# Mutating a nanobody against XisI from Bacteroidota

The target, XisI protein or possibly one domain of it: MAEVKKYQDIILKVLEDYKGQFKKTSKDIQALIVADKENFHYQLMWLGWDGNRHIFTVITFLSIINGKIWVQQDSTEAGIANMLVEEGIPKSDIVLGYFPSDHRALTEFAAA

The starting binder, a nanobody: EVQLVESGGGLVQAGGSLRLSCVASGILVRTRQLAWYRQPPGNERDWVATIHQTIELYADSVKGRFTVSRDNAKNTLYLQMNSLEPEDTATYYCWDHNNDIWGQGTLVTVSS

In silico complex, binder last:
Amino acid sequence: MAEVKKYQDIILKVLEDYKGQFKKTSKDIQALIVADKENFHYQLMWLGWDGNRHIFTVITFLSIINGKIWVQQDSTEAGIANMLVEEGIPKSDIVLGYFPSDHRALTEFAAA
Amino acid sequence: EVQLVESGGGLVQAGGSLRLSCVASGILVRTRQLAWYRQPPGNERDWVATIHQTIELYADSVKGRFTVSRDNAKNTLYLQMNSLEPEDTATYYCWDHNNDIWGQGTLVTVSS
């Protein structure tokens, strides 16, 4: 329980830090963090309009499952998993959920 | 709107090399999980290689012989195939995991 709270706090810090790297130069597009703290799901997304194109895009989506952080979606260039490691989370507690299980075994991150 | 177009296939002798290209439009290759698959005649598609951020993964059958890479300026994914064997004969497809979009494929035939 204490470790889940710690990981949740780190996830939200990483999402806030990444969100903060974008200067808001358009009034029609916003970065939005959506967090379901009860079920341990967290995402960062773009929402708005680029001209007449509707922007509704998940940038990254994370879950805490059985004490490990699952990176379910990651369209960042630098990598959310790398940012979590920089914050002190061991690779053995991070699962690259965007790879199938047998592909995860080929990485330095946890397979499950 | 998302398109992937493979090229570079052809007939090559065993031991030879080829480089396949996959030109993307509607997405940026630098932010995507992209993969190469191949379909031998009369068989299902088999995974070959995946690239996402700094991670490159390879099937055991091609590890050490094939290299996946990308050129962000040209928005192009590559597969460098060295030490080709007749068993590498297949139609090669690139795949955008994020959108579940496939190219039309490029045929590679390796003769003995």
């Amino acid at each position: 329980m204490a470790e889940v709270k710690k990981y949740q706090d780190i996830i939200l810090k990483v999402l806030e830090d990444y969100k903060g790297q974008f200067k808001k130069t358009s009034k029609d597009i916003q970065a939005l963090i959506v967090a379901d703290k009860e079920n341990f799901h967290y995402q960062l997304m773009w929402l708005g309009w680029d001209g007449n194109r509707h922007i509704f895009t998940v940038i990254t989506f994370l879950s805490i499952i059985n004490g490990k952080i699952w990176v379910q979606q990651d369209s960042t260039e630098a990598g959310i998993a790398n940012m979590l490691v920089e914050e002190g989370i061991p690779k053995s507690d991070i699962v690259l959920g965007y790879f199938p299980s047998d592909h995860r075994a080929l990485t330095e991150f946890a397979a499950a | 709107e998302v398109q992937l177009v493979e090229s570079g296939g052809g007939l090559v002798q065993a031991g030879g090399s080829l480089r396949l290209s996959c030109v993307a439009s509607g997405i940026l290759v630098r932010t995507r999980q992209l993969a190469w698959y191949r379909q031998p005649p009369g068989n299902e598609r088999d995974w070959v290689a995946t690239i996402h951020q700094t991670i490159e993964l390879y099937a055991d059958s091609v590890k050490g012989r094939f290299t996946v890479s990308r050129d962000n300026a040209k928005n192009t994914l590559y597969l460098q195939m060295n030490s080709l064997e007749p068993e590498d004969t297949a139609t090669y497809y690139c795949w955008d995991h994020n959108n579940d979009i496939w190219g039309q494929g490029t045929l590679v035939t390796v003769s003995s």

Residues are numbered sequentially along each chain, with no antibody scheme. All structures and binding effects here are computed, and none is measured.

The site has a polar stretch, target residues Gln73 to Glu77, beside a largely hydrophobic patch formed by target Tyr98, Phe99, His103, Leu106 and Thr107. The binder's CDR1 and CDR2 loops reach both, with further contacts from CDR3 and framework Trp47. Each step mutates the reference, meaning the best design so far.

## The polar stretch and the aromatic pair

Q: Step 1 makes T31H and Q53L. Binder Thr31 in CDR1 grazes target Asp74 and Ser75, while Gln53 in CDR2 hydrogen-bonds to target Asp74 and the Thr76 backbone. True or false: predicted binding changes very little.

A: False; it deteriorates sharply, and no reliable pose emerges. Leucine cannot make glutamine's hydrogen bonds, a plausible cause, though the bulkier histidine may contribute.

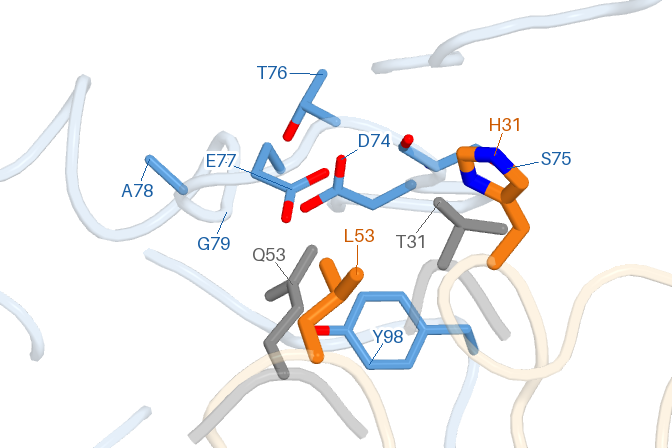
Q53L and T31H near target Asp74, Ser75 and Thr76, with old side chains gray, new ones orange and target residues blue. In every panel, a dashed line is a polar contact in that particular model; the discussion ignores those that don't recur across predictions.

Q: Step 2 makes R30E and Q33I in CDR1. Binder Arg30 forms a salt bridge with target Glu77, and Gln33 lies against target Tyr98 and Phe99, hydrogen-bonding to the Tyr98 backbone. Gain, loss or no change?

A: A large predicted loss, with no dependable placement of the binder. Glutamate would face a like charge on target Glu77, which probably hurts. The isoleucine's share is unknown.

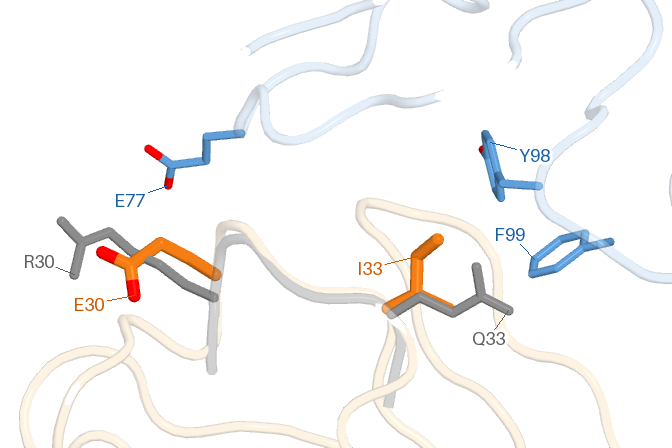
Q33I and R30E with target Glu77, Tyr98 and Phe99.

Q: Step 3 makes H52M and Q53T in CDR2. Binder His52 hydrogen-bonds to the target's Asp74 backbone and rests on its Tyr98 and Phe99, while Gln53 bonds to target Asp74 and Thr76. Tighter or looser binding?

A: Much looser in the prediction, which finds no convincing pose. Methionine lacks a flat ring, and threonine may be too short to reach glutamine's partners. Either could be responsible.

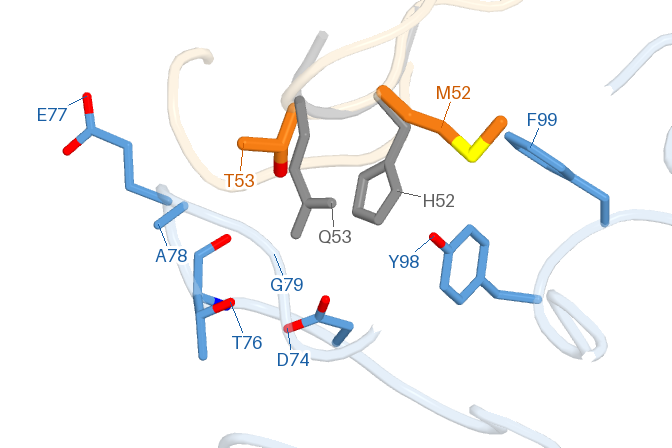
Q53T and H52M laid onto the earlier design's pose, near target Asp74, Thr76, Tyr98 and Phe99.

Q: Step 4 makes R30K and Q33D, changing the binder's salt-bridge partner for target Glu77 and its contact with target Tyr98 and Phe99. Where does the variant land relative to the reference?

A: Below it in predicted binding. Lys30 keeps the salt bridge, but Asp33 retains only Phe99 and loses Tyr98. New contacts, including a hydrogen bond from binder His52 to target Tyr98, do not compensate. A short acidic side chain probably suits this aromatic surface poorly, though lysine may also cost something.

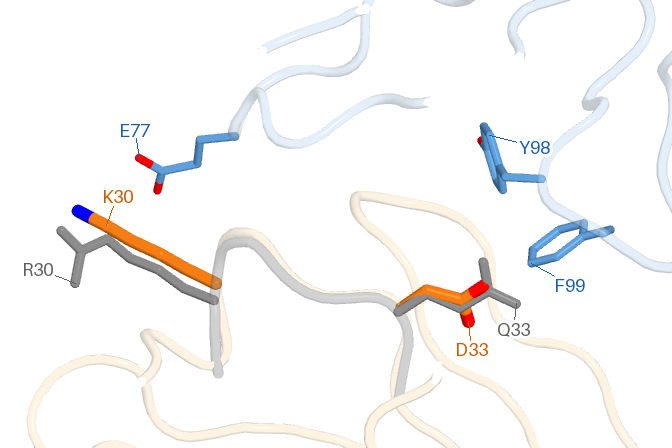
Q33D and R30K with target Glu77, Tyr98 and Phe99.

## The rim and the hydrophobic patch

Q: For step 5, consider T31I and T54L. Binder Thr31 skims target Asp74 and Ser75, and Thr54 in CDR2 skims target Asn82. Does the pair raise, lower or preserve predicted binding?

A: It preserves it, and the reference stays. Ile31 settles against target Ser75, while Leu54 still hardly reaches Asn82. These rim positions seem to tolerate hydrophobic side chains.

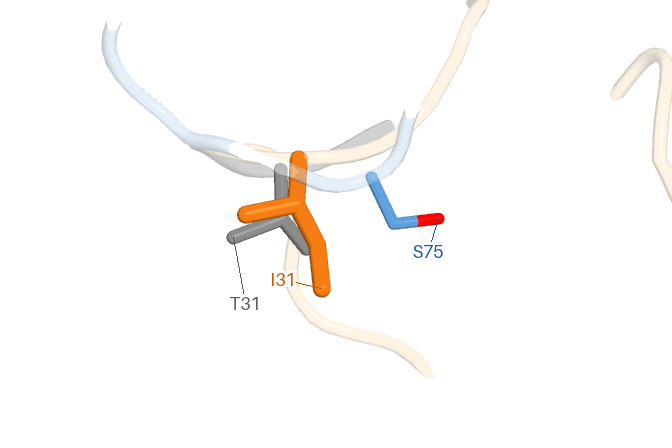
T31I beside target Ser75.

Q: Step 6 makes T50Y and L57I in CDR2. Binder Thr50 lightly touches target Phe99 and His103, and Leu57 sits against both, plus target Leu106 and Thr107. Is the pair harmful or helpful?

A: Very harmful in the model, leaving no trustworthy pose. Tyrosine is far larger than threonine and may crowd the patch, whereas isoleucine changes only the branching at 57. The two effects are not separated.

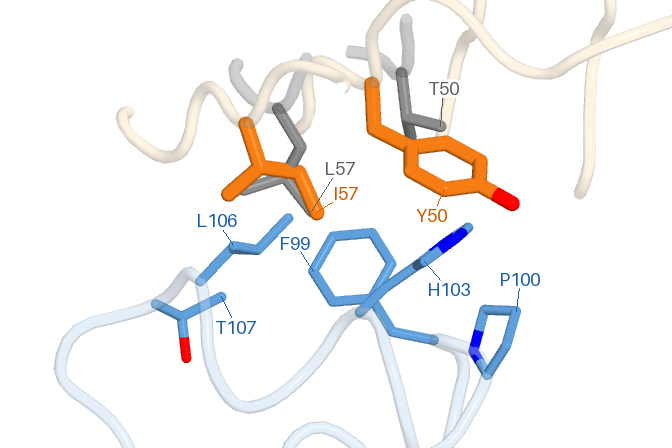
L57I and T50Y near target Phe99, His103, Leu106 and Thr107.

Q: Step 7 makes T50Q and Y58L in CDR2. Binder Thr50 is just within reach of target Phe99 and His103, as Tyr58 is of target Leu106. True or false: predicted binding hardly changes.

A: False; it deteriorates greatly, and the pose becomes uncertain. Such faint contacts do not explain the result. Position 50 may lack room for a longer side chain, or Tyr58 may support the binder's own structure.

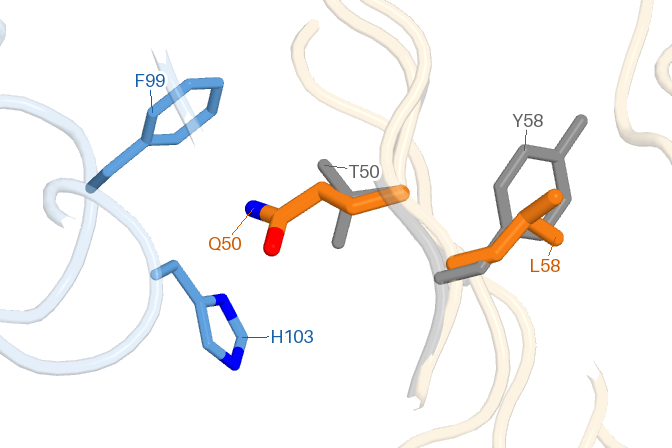
T50Q and Y58L with target Phe99 and His103.

Q: Step 8 makes I55A and L57K. Binder Ile55 in CDR2 leans on target Phe99, and Leu57 covers target Phe99, His103, Leu106 and Thr107. Gain, loss or no change?

A: A heavy predicted loss, without a credible pose. Alanine removes nonpolar surface and lysine brings a charge to the patch, so both plausibly weaken the packing around target Phe99.

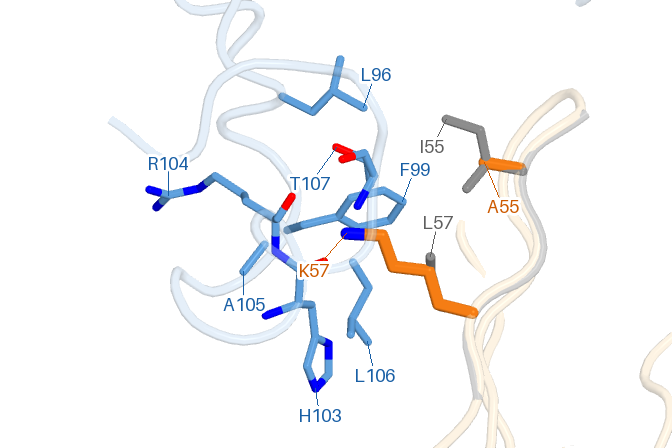
L57K and I55A laid onto the earlier design's pose, near target Phe99, His103, Leu106 and Thr107.

Q: Step 9 makes R30L and Y58N. Binder Arg30 pairs with target Glu77, and Tyr58 brushes target Leu106. Tighter or looser binding?

A: Looser, as predicted. Leu30 still touches Glu77 but cannot form the salt bridge, and Asn58 remains marginal. Binder Gln53 gains a hydrogen bond to target Thr76, yet the missing charge pair probably matters more.

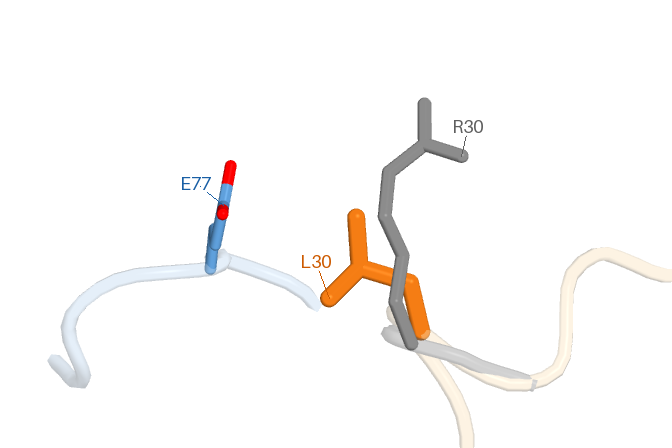
R30L beside target Glu77.

Q: Step 10 makes T50S and I55T. Binder Thr50 grazes target Phe99 and His103, and Ile55 rests on that same Phe99. Where does the variant land relative to the reference?

A: Below it in computed binding. Thr55 still meets Phe99, while Ser50 loses touch with His103. Binder His52 gains a hydrogen bond to target Tyr98 but stops packing against Phe99. Smaller, more polar side chains seem to cover that ring less well.

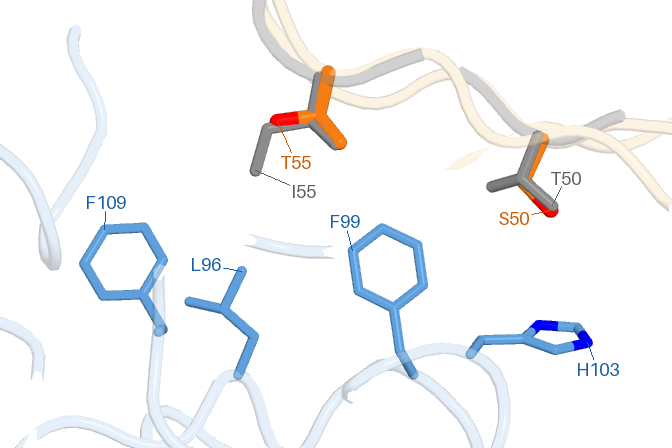
I55T and T50S near target Leu96, Phe99, His103 and Phe109.

## CDR1, CDR2 and their neighbours

Q: For step 11, consider R30F and T50S. Binder Arg30 holds the salt bridge to target Glu77, and Thr50 borders target Phe99 and His103. Does the pair raise, lower or preserve predicted binding?

A: It lowers it greatly, and no firm pose remains. Ser50 was compatible with a pose in step 10, so suspicion falls on phenylalanine, which offers Glu77 bulk without charge. A combined effect is also possible.

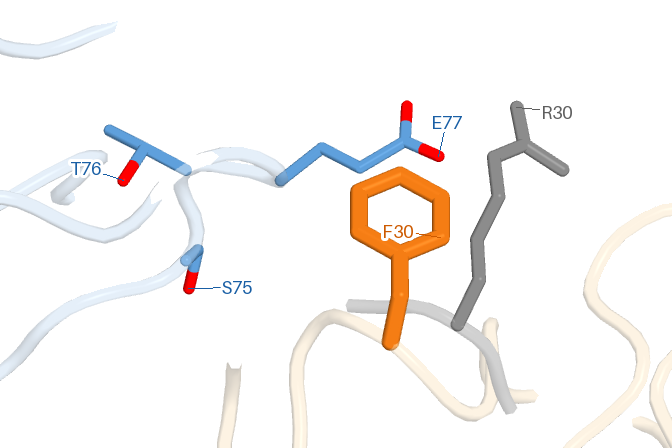
R30F near target Ser75, Thr76 and Glu77.

Q: Step 12 makes Q33R and H52F. Binder Gln33 and His52 both lie against target Tyr98 and Phe99, and hydrogen-bond to the target backbone at Tyr98 and Asp74 respectively. Is the pair harmful or helpful?

A: Neither; the prediction is roughly neutral, and the reference stays. Arg33 reproduces glutamine's contacts. Phe52 gives up the hydrogen bond but packs against target Asp74, Tyr98 and Phe99. Binder Thr54 also gains a hydrogen bond to target Asn82, and Gln53 reaches target Gly79. A flat ring at 52 may matter more than its hydrogen bond.

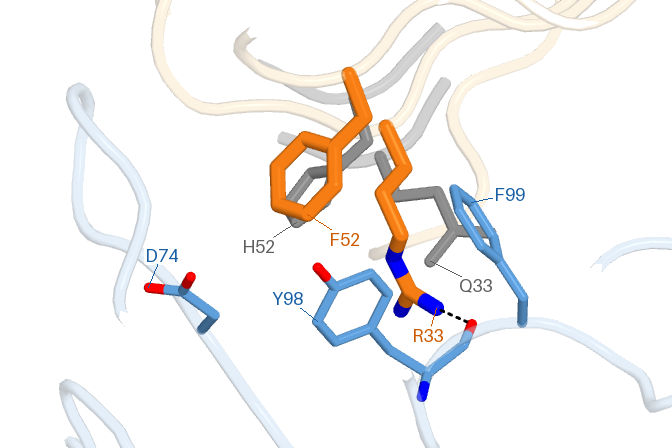
H52F and Q33R with target Asp74, Tyr98 and Phe99.

Q: Step 13 makes T31I and R32Y in CDR1. Binder Thr31 and Arg32 both skim target Ser75, and Thr31 also skims target Asp74. True or false: predicted binding changes very little.

A: True, so neither mutation is kept. Ile31 lies against target Glu77, and Tyr32 makes no lasting contact. Position 32 appears to contribute little directly.

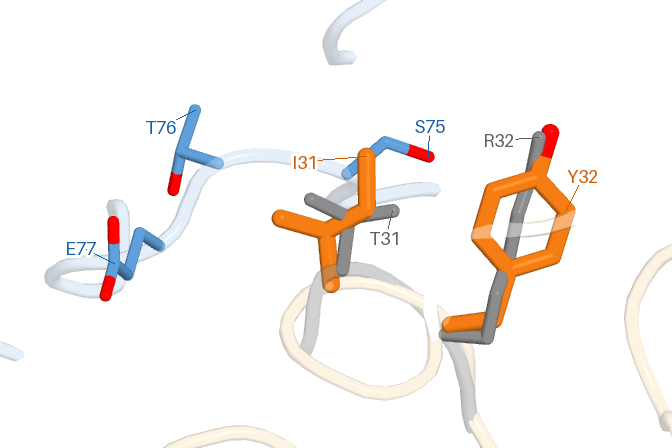
T31I and R32Y near target Ser75, Thr76 and Glu77.

Q: Step 14 makes T54D alone. Binder Thr54 only just reaches target Asn82. Gain, loss or no change?

A: A predicted gain, and this variant becomes the reference. Asp54 hydrogen-bonds to target Asn82, while binder Gln53 adds a hydrogen bond to target Thr76 and packs against Gly79. The credit belongs to this one mutation. A carboxylate is a good acceptor for asparagine's amide, something leucine could not offer in step 5, and it may also steady the loop.

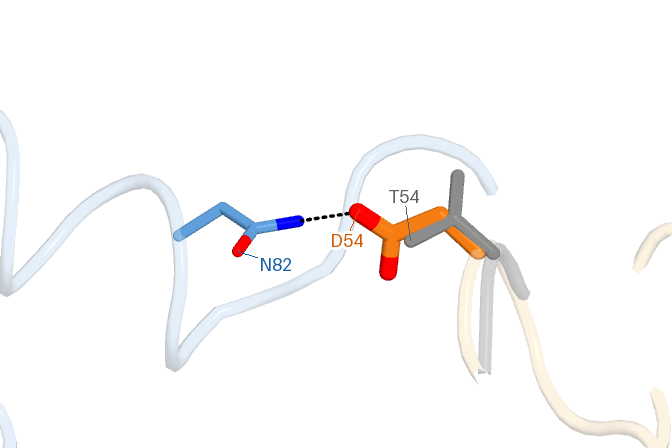
T54D beside target Asn82.

Q: Step 15 makes R30I and H52N on the Asp54 reference. Binder Arg30 pairs with target Glu77, and His52 bridges the target's Asp74 backbone and aromatic pair. Tighter or looser binding?

A: Far looser by prediction, with no secure pose. Isoleucine removes the charge, and asparagine keeps polarity but lacks the ring. Both losses probably count.

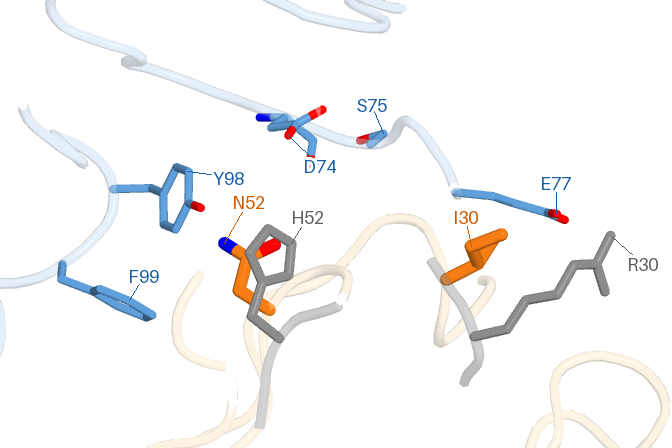
H52N and R30I near target Asp74, Glu77, Tyr98 and Phe99.

Q: Step 16 makes T31I and H97V. Binder Thr31 grazes target Asp74 and Ser75, and His97 in CDR3 grazes target Tyr98. Where does the variant land relative to the reference?

A: Above it in predicted binding, so both mutations join Asp54 in the new reference. Ile31 packs against target Ser75 and Glu77, while Val97 has no persistent target contact. The extra packing may help, but T31I also appears in the neutral steps 5 and 13. Val97 or the Asp54 background could therefore matter, and the contacts do not settle it.

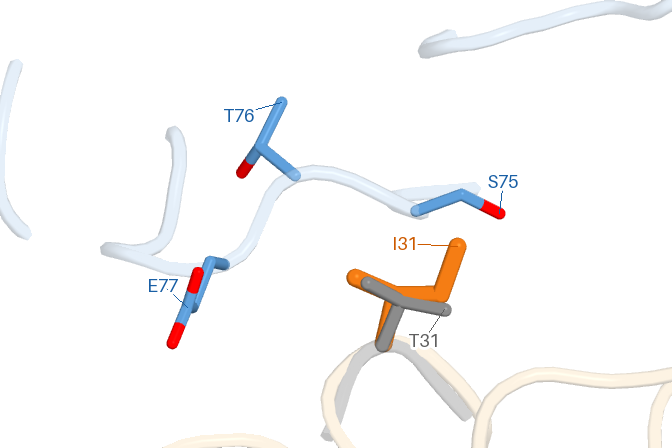
T31I with target Ser75, Thr76 and Glu77.

## Around the target's Tyr98 and Phe99

Q: For step 17, consider H52V alone. Binder His52 bonds to the target's Asp74 backbone and rests on its Tyr98 and Phe99. Does this raise, lower or preserve predicted binding?

A: It lowers it drastically, and the binder cannot be placed reliably. This isolates position 52. Methionine, asparagine and valine all appear in variants that lose the pose, whereas phenylalanine keeps it, suggesting that the aromatic pair needs a ring against it.

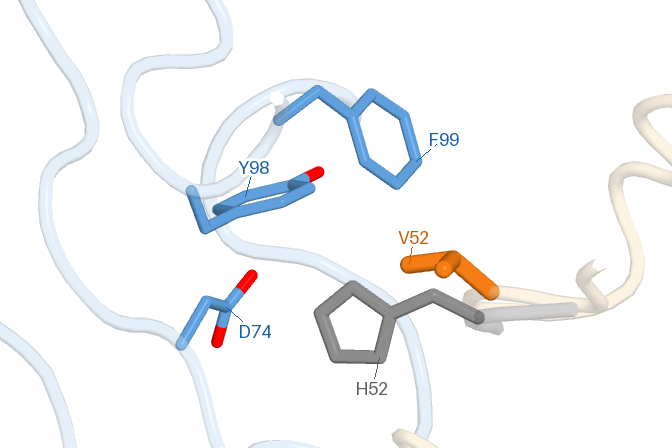
H52V laid onto the earlier design's pose, with target Asp74, Tyr98 and Phe99.

Q: Step 18 makes I55L and L57G. Binder Ile55 touches target Phe99, and Leu57 now covers target Phe99, Leu106 and Thr107. Is the pair harmful or helpful?

A: Severely harmful in the computation, with no clear pose. Glycine strips away the side chain covering the patch and makes the backbone more flexible. That is the likelier cause, though Leu55 is untested alone.

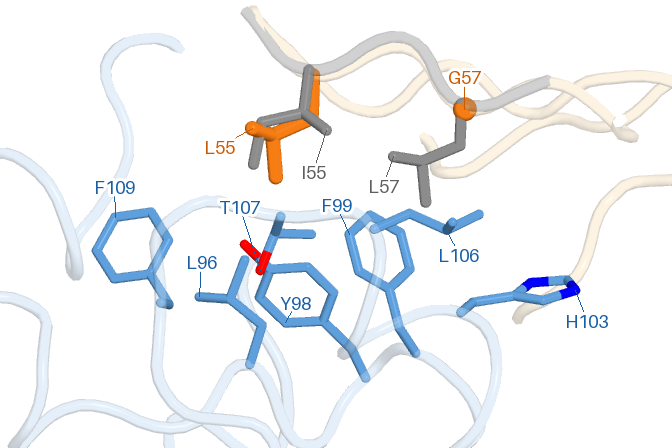
I55L and L57G laid onto the earlier design's pose, near target Phe99, Leu106 and Thr107.

Q: Step 19 makes Q33L and L57I. Binder Gln33 now packs against target Phe99 and hydrogen-bonds to the Tyr98 backbone, while Leu57 covers target Phe99, Leu106 and Thr107. True or false: predicted binding changes very little.

A: False; it improves, and both mutations are kept. Leu33 forfeits the hydrogen bond but packs against both target Tyr98 and Phe99. Ile57 covers target Phe99, His103 and Leu106. Binder His52 gains a hydrogen bond to target Tyr98, Val97 reaches target Pro100, and binder Asn98 switches its hydrogen bond from target Gln73 to the Tyr98 backbone. Better hydrophobic fit is a plausible reason, though neither mutation is isolated. Ile57's acceptance here points to Tyr50 as the likelier problem in step 6.

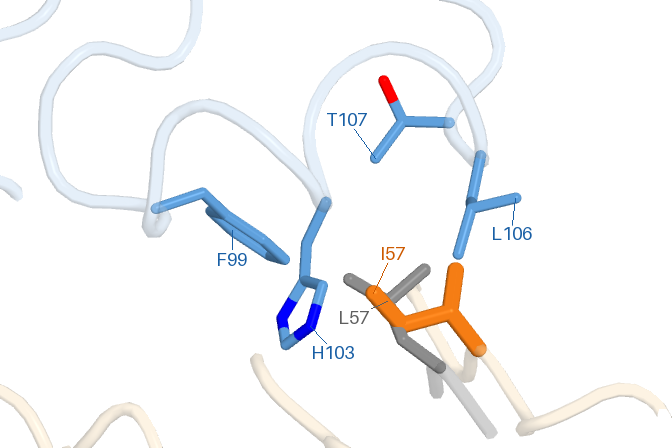
L57I with target Phe99, His103, Leu106 and Thr107.

## The complete interface

The best design carries T31I, Q33L, T54D, L57I and H97V. Its predicted binding is far better than that of the start, and its interface is modelled with confidence.

Its sequence: EVQLVESGGGLVQAGGSLRLSCVASGILVRIRLLAWYRQPPGNERDWVATIHQDIEIYADSVKGRFTVSRDNAKNTLYLQMNSLEPEDTATYYCWDVNNDIWGQGTLVTVSS

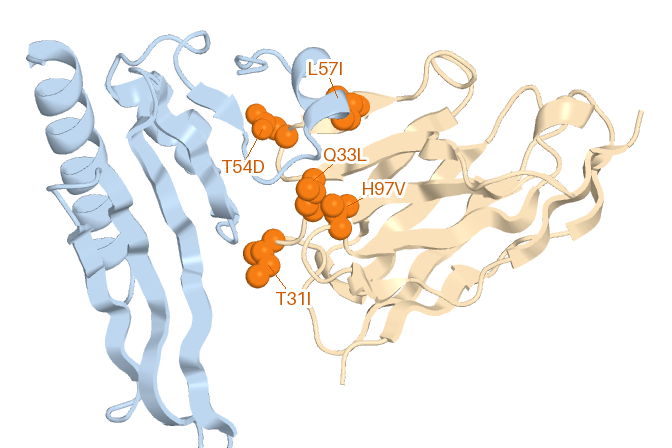
The whole final complex, with the target pale blue, the binder pale orange and side chains that differ from the start as orange spheres.

## What this target wants from a binder

On the hydrophobic patch, the predictions favor close cover of target Tyr98, Phe99, His103 and Leu106. That means a ring at binder position 52, leucine at 33 and isoleucine at 55 and 57, alongside Trp47, which is never varied. Glutamine and arginine also fit at 33, apparently because they are long enough to reach both aromatic rings.

On the polar side, they favor Arg30 against target Glu77, Gln53 bonding to target Asp74 and Thr76, and Asp54 bonding to target Asn82. Ile31 and Val97 add packing at the rim and are favored as a pair.

They disfavor losing the positive charge at binder position 30, the ring at 52 or the glutamine at 53. Aspartate at 33, replacements for Thr50, smaller side chains at 55, and lysine or glycine at 57 also appear only in variants predicted to bind less well. Most of these warnings come from paired mutations, so the evidence for a single position is firmest for keeping a ring at 52 and placing aspartate at 54.